Reshaping a minibinder for ribonuclease VapC

A glutamate juts from an alanine-rich helix of ribonuclease VapC from Micrococcales, a negative charge among small, nonpolar neighbors. This protein is the target for a 63-residue minibinder. All structures and binding outcomes here come from computation, with nothing measured in the lab.

Target sequence: MTTDPLYLLDANALIALANAGHVHHHAAHRWFAHATRWATTPMTETAFLRLQSNPLVTGRQISPAAAREALGAMRGLPGHTWIPDGTSLAEPMIRCDALVGHRQVTDFHLVNLAATAGAVLATFDSGIRAALLAPDRELVSLIPV

Starting binder: SRLLKELKKAAKKGDKFNPKQRAAYKMALKYAKRLEDNDDGDDDSVDEDEYVLQFFLYILKPD

The predicted pose of the binder on its target:
Amino acid sequence: MTTDPLYLLDANALIALANAGHVHHHAAHRWFAHATRWATTPMTETAFLRLQSNPLVTGRQISPAAAREALGAMRGLPGHTWIPDGTSLAEPMIRCDALVGHRQVTDFHLVNLAATAGAVLATFDSGIRAALLAPDRELVSLIPV
Amino acid sequence: SRLLKELKKAAKKGDKFNPKQRAAYKMALKYAKRLEDNDDGDDDSVDEDEYVLQFFLYILKPD
């Protein structure tokens, strides 16, 4: 028997959950209702705070203090796990032969972090999964839209 | 206010809440109480509580 996956959410998934104007807002909530075990990490929480407080992203004036309060409240929901980040792509668990573009580096980092933590990266971005070599594609779960 | 009315409406489905929704509801009640108790001396505090309450309401409304 398998246990439920531990889903590491990327920053865009976190923003979709918190921002009604996000194109994937409703899809994120449908998916999140069934995500029994989920996780955040320093990189994606920091990105969430920066982007959620940007009115060009949210369409609202949301203070960093309000974003911090919401993040703390989200972390208090059942099933949340904090994943610290002591990883490096200099010593990866995933195959990085396919890492050829500078714009892929953050994505590969998050997939590698998920692999080391026994998690899967949850994302809307099919390009992340498509960029990985086949043995590593199971480390990415696409959130259905 | 509107958010408090939405919370009361969501509470009618409380026996069908999954564990995440039950936690979200308890937090929503906390922030709703903070909104009701807030005097007009600090509008920034009210904006934060409304934002957090709205987030938890999204969890309670599967649509």

The starting binder has no reliable modelled placement on the target. Each round changes the baseline, the best binder so far, and is judged against it.

Round 1 tries Leu53Val + Asp63Asn, and the predicted binding outlook is negative. The changes shorten a side chain in the binder's third helix and neutralize its last one. Neither version docks convincingly, so contacts cannot explain the result.

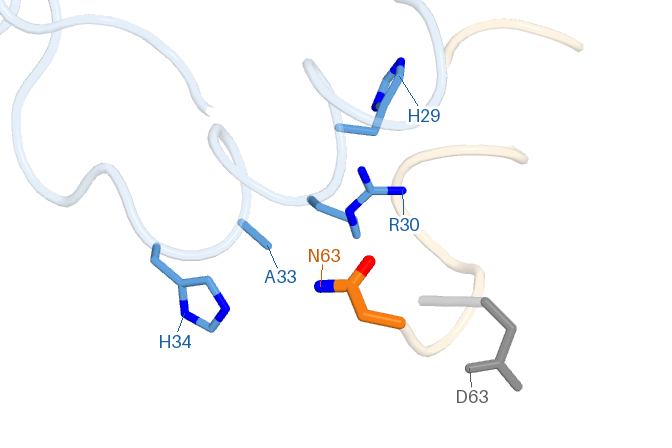
Asp63Asn near target His29, Arg30, Ala33 and His34, with the old binder laid onto the new pose, the old side chain gray, the new one orange and target residues blue. In every panel, a dashed line is a polar contact in that particular model; the text follows the consensus of the predictions, so the two can differ.

For round 2, consider Lys20Glu + Arg34Gln, which is predicted to worsen binding. Both remove positive charge from the binder's second helix. The placement stays uncertain, and the pair is dropped.

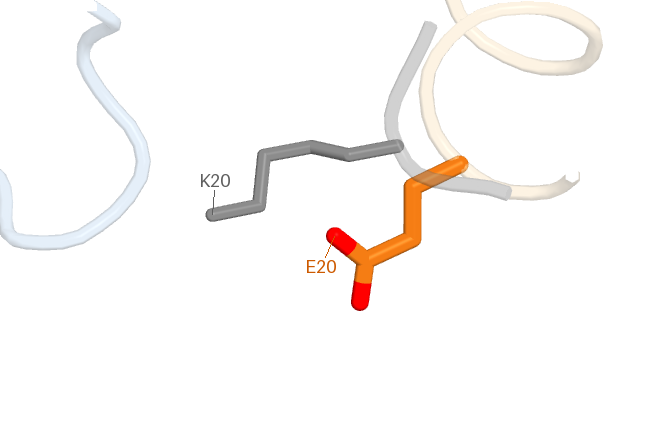
Lys20Glu, with the old binder laid onto the new pose and no target residue close enough to draw.

In round 3, Tyr51His is expected to hinder binding. It puts a smaller, more polar ring on the third helix, again without a trustworthy interface to interpret. The starting binder remains the baseline.

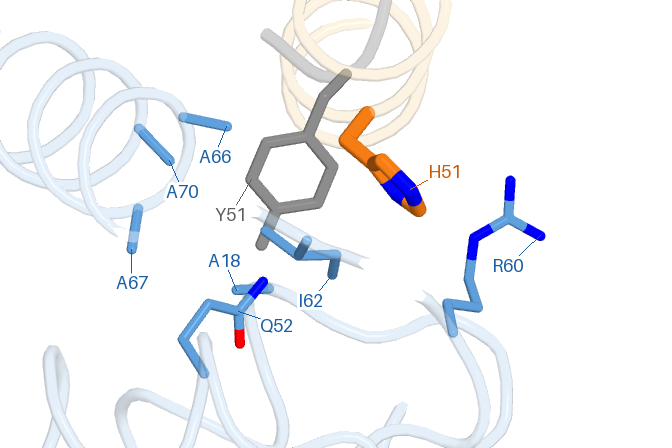
Tyr51His amid target residues including Gln52, Ile62, Ala66 and Ala70.

As a result of Gln54Glu + Tyr58Leu in round 4, predicted affinity is gained. A well-defined complex appears, with both changes on the third helix's binding face. Glu54 forms a salt bridge with the target's Arg60, while Leu58 rests against its Ala18 and His25. Charge pairing and a compact nonpolar side chain could each contribute, and their shares are unknown. This becomes the baseline.

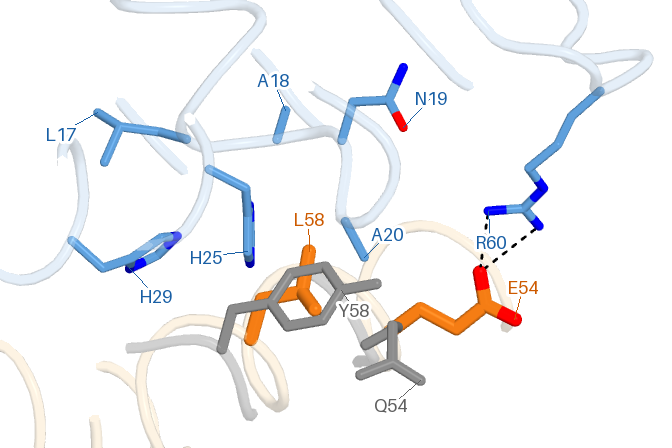
Gln54Glu + Tyr58Leu, with target residues including Ala18, His25 and Arg60.

For Leu58His in round 5, modelled binding is lower. Leucine's contacts with target Ala18 and His25 give way to an uncertain placement of the whole binder. Since Glu54 is still present, that glutamate seems insufficient by itself, and position 58 probably prefers an aliphatic side chain to a polar ring. Leu58 stays.

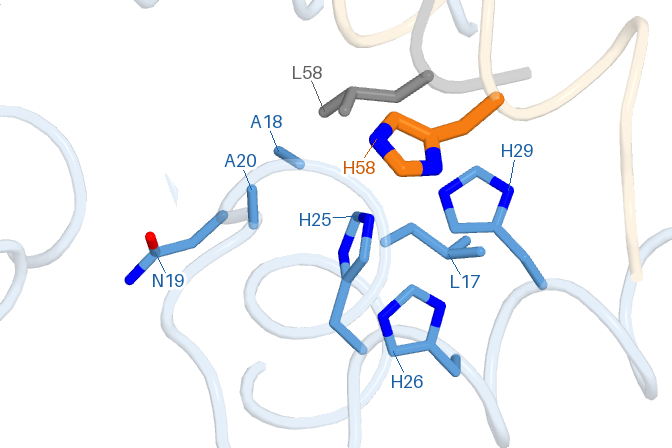
Leu58His beside target residues including Ala18, His25 and His29.

Relative to the baseline, round 6's Lys20Leu + Phe56Trp is predicted to bind far worse. Lys20 had hydrogen-bonded to the backbone of target Phe32 and Ala35 and leaned on Phe32 and Pro78, while Phe56 lay against target Ala73. Now the binder has no dependable position. Leucine's side chain cannot make those bonds, and tryptophan may be too bulky, so either could be responsible. Neither is kept.

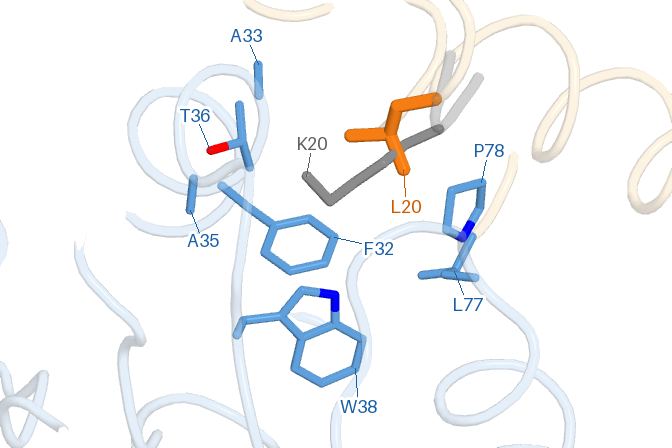
Lys20Leu near target residues including Phe32, Ala35 and Pro78.

Round 7 brings Arg34Ile + Tyr51His, with a neutral predicted binding outlook. Arg34 only grazed the target's Glu69, and Ile34 makes no lasting contact. His51 preserves tyrosine's hydrogen bond to target Gln52 and its contacts with Ile62 and Ala66, but no longer reaches Ala70. Keeping most of tyrosine's role may explain why histidine is tolerated here, unlike in the undocked binder of round 3. The baseline stands.

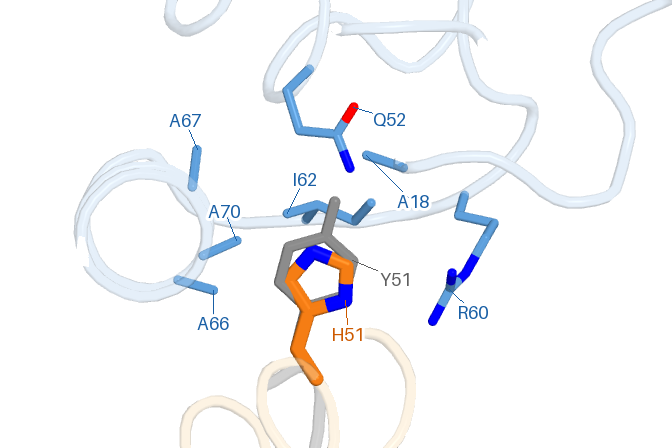
Tyr51His with target residues including Gln52, Ile62, Ala66 and Ala70.

For round 8, consider Glu48Arg + Ile59Phe, which is predicted to improve binding greatly. On the third helix, Glu48 sat against target Ala65 and Ala66, uncomfortably near the like charge of Glu69. Arg48 lies along Ala66 and Glu69 and makes a salt bridge with the latter. Phe59 keeps isoleucine's contacts with target His29 and Phe32 and extends to Leu77. Turning repulsion into attraction and filling a nonpolar patch are both plausible gains, though this round cannot separate them. Both are carried forward.

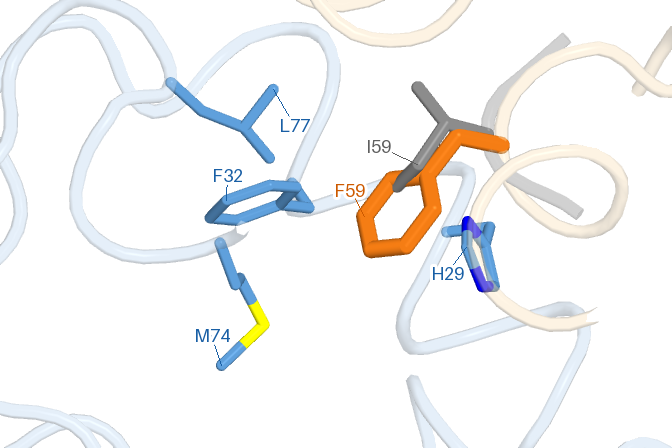
Ile59Phe among target His29, Phe32, Met74 and Leu77.

In round 9, Ala24Leu + Phe56Val is expected to hinder binding severely. On the second helix, Leu24 presses against target Leu77, which alanine merely brushed. Val56, however, hardly reaches target Ala73, whereas Phe56 covered Ala73, Met74 and Leu77. Valine may be too short, and its branching near the backbone suits helices poorly, but Leu24 could also be crowding the interface. Both are discarded.

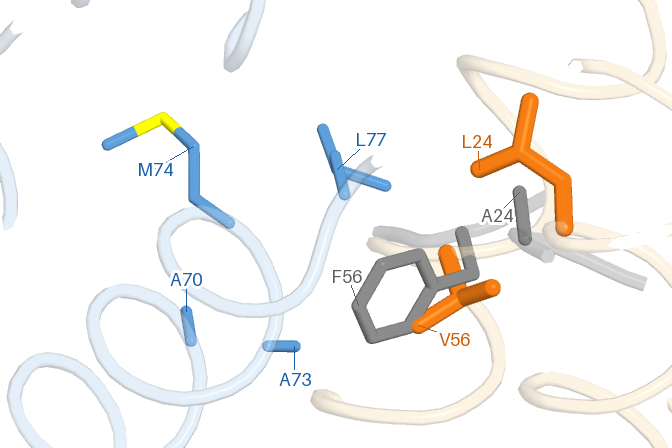
Ala24Leu + Phe56Val facing target Ala70, Ala73, Met74 and Leu77.

As a result of Tyr31Phe + Arg48Asn in round 10, predicted affinity is lost. Phe31, on the second helix, still touches target Glu69 but lacks the hydroxyl that hydrogen-bonded to it. Asn48 stays against target Ala66 and trades the Glu69 salt bridge for a hydrogen bond to Ser63. Together, the losses suggest that a partly covered Glu69 needs polar partners. Tyr31 and Arg48 remain.

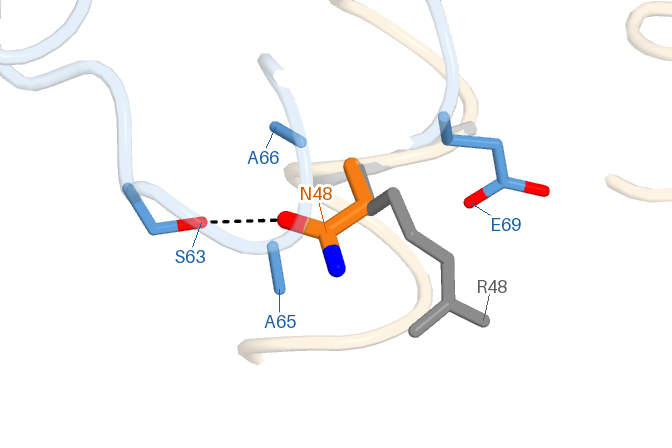
Arg48Asn near target Ser63, Ala65, Ala66 and Glu69.

For Asp63Asn in round 11, modelled binding is steady. The binder's last residue touches target Arg30 in either form, so its side-chain charge seems to matter little. The baseline keeps aspartate.

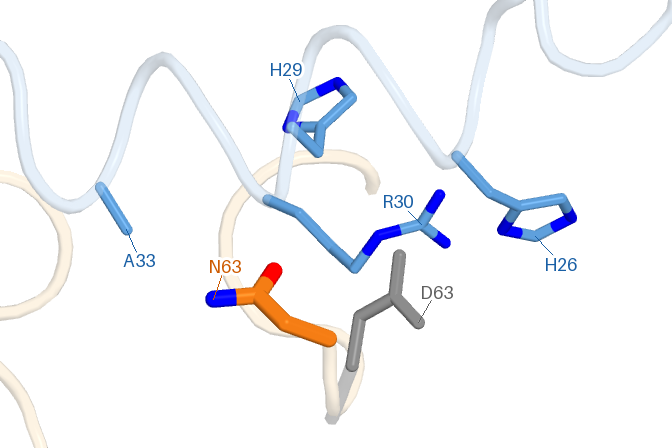
Asp63Asn beside target His26, His29, Arg30 and Ala33.

Relative to the baseline, round 12's Ala23Tyr + Arg34Tyr is predicted to bind about the same. Ala23, on the second helix, touched only target Pro78. Tyr23 also spreads over Ala73, Gly76 and Leu77 and hydrogen-bonds to the Ala73 backbone. Meanwhile, Tyr34 gives up the salt bridge that Arg34 has by now formed with target Glu69, and the binder's Met27 and Phe56 lose some packing. Gains and losses may cancel, and the pair is not adopted.

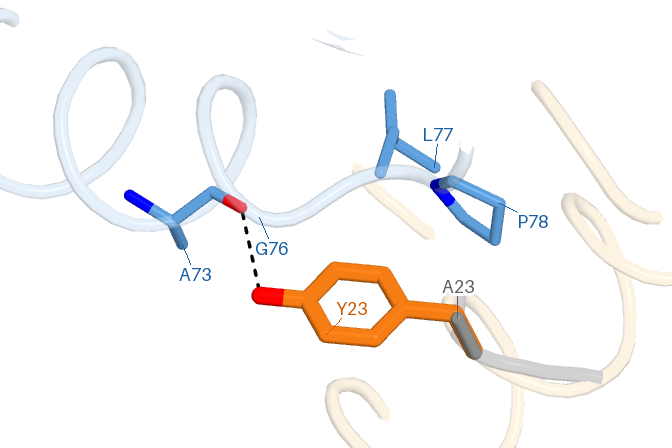
Ala23Tyr with target Ala73, Gly76, Leu77 and Pro78.

Round 13 tests Phe56Leu, and the predicted binding outlook is positive. Leu56 retains target Ala73 but lets go of Met74 and Leu77. Other binder residues take over: Met27 reaches Leu77, and Phe59 reaches Leu17 and Met74. A medium-sized side chain may let its neighbors settle closer, consistent with the poorer predictions for pairs containing larger tryptophan or shorter valine. Leu56 joins the baseline.

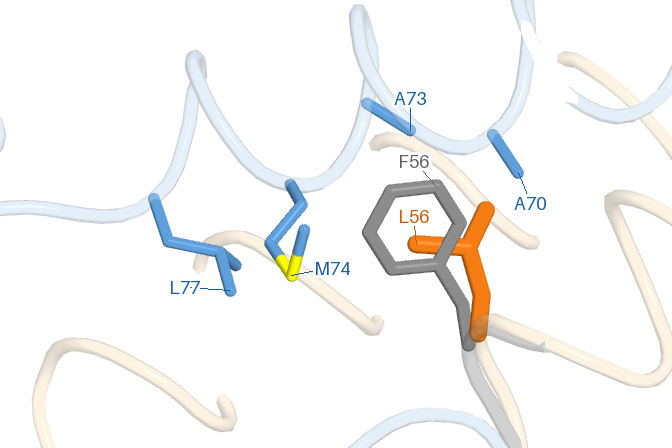
Phe56Leu facing target Ala70, Ala73, Met74 and Leu77.

For round 14, consider Met27Phe + Leu58Thr, which is predicted to worsen binding. Phe27, on the second helix, adds target Gly76 to methionine's contacts with Ala73 and Leu77. Thr58 keeps target His25 but loses Ala18, and the binder's Tyr31, Leu56 and Phe59 also lose packing. Threonine may be too small and polar, or the rigid ring may prop the interface open. Neither is retained.

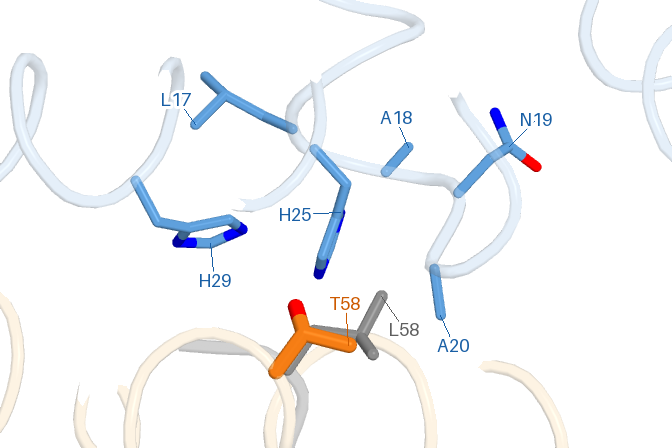
Leu58Thr near target residues including Leu17, Ala18 and His25.

In round 15, Ala11Lys + Ser45Val is expected to be binding-neutral. These positions, on the first and third helices, make no persistent contact with the target before or after, which probably explains the indifference. The baseline is unchanged.

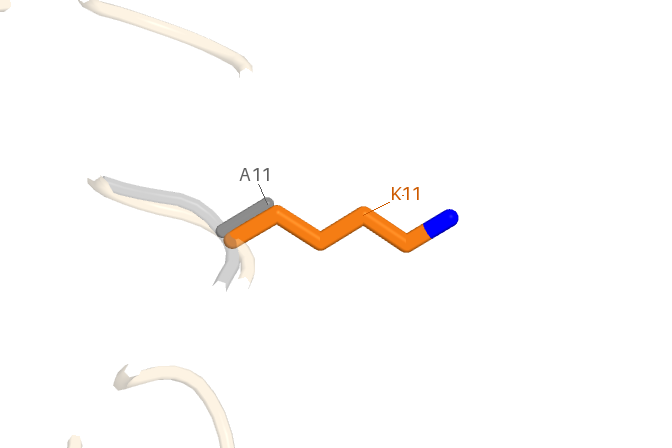
Ala11Lys, with no target residue close enough to draw.

As a result of Phe55Ala in round 16, predicted affinity is lost. The ring on the third helix spanned target Ala18, Ala70 and Met74, and alanine holds none of them. The binder's Val52 picks up Ala70, apparently too little to compensate for the lost nonpolar surface. Phe55 stays.

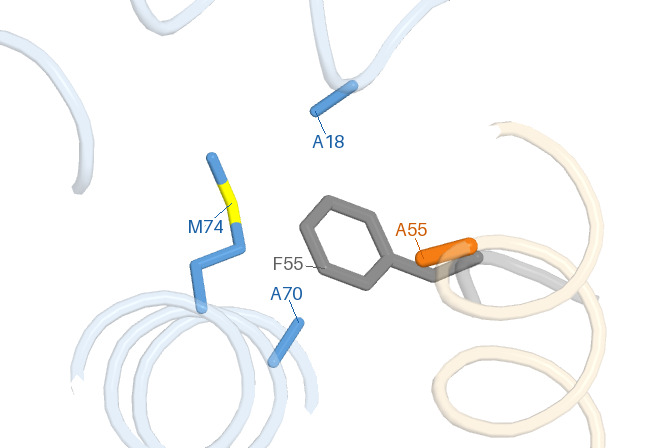
Phe55Ala opposite target Ala18, Ala70 and Met74.

The best design overall is the round 13 baseline, carrying Glu48Arg + Gln54Glu + Phe56Leu + Tyr58Leu + Ile59Phe. It has a confidently modelled interface and is predicted to bind far better than the start.

Final binder: SRLLKELKKAAKKGDKFNPKQRAAYKMALKYAKRLEDNDDGDDDSVDRDEYVLEFLLLFLKPD

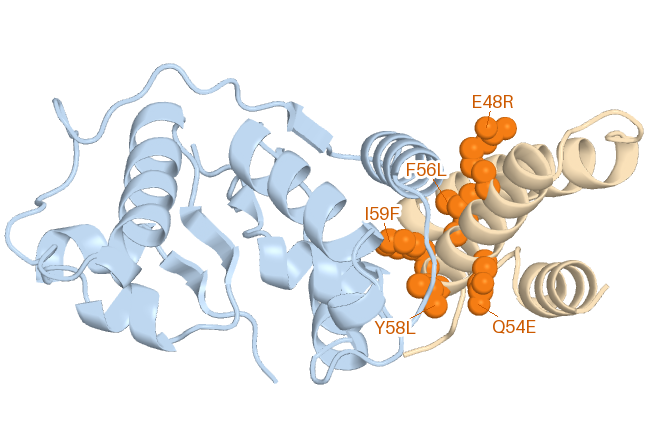
The whole final complex, with the target pale blue, the binder pale orange and side chains that differ from the start as orange spheres.

For this target, the predictions favor a nonpolar third-helix face with polar partners around it. Binder position 55 wants a large side chain such as phenylalanine over target Ala18, Ala70 and Met74. Position 56 does best with leucine against Ala73, and position 58 with leucine against Ala18 and His25. Phe59 fills the patch around target Leu17, His29, Phe32, Met74 and Leu77, although it was never tested alone.

At the edges, the favored design serves target Glu69 with Arg48, Arg34 and the Tyr31 hydroxyl, and pairs Glu54 with target Arg60. It also keeps Tyr51 bonded to target Gln52 and Lys20 to the backbone of Phe32 and Ala35. Binder positions 11, 45 and 63 look permissive. The predictions argue against a polar side chain at 58 or a tiny one at 55. On the weaker evidence of paired changes, they also discourage an acid at 48, tryptophan or valine at 56, and stripping Glu69 of its polar partners.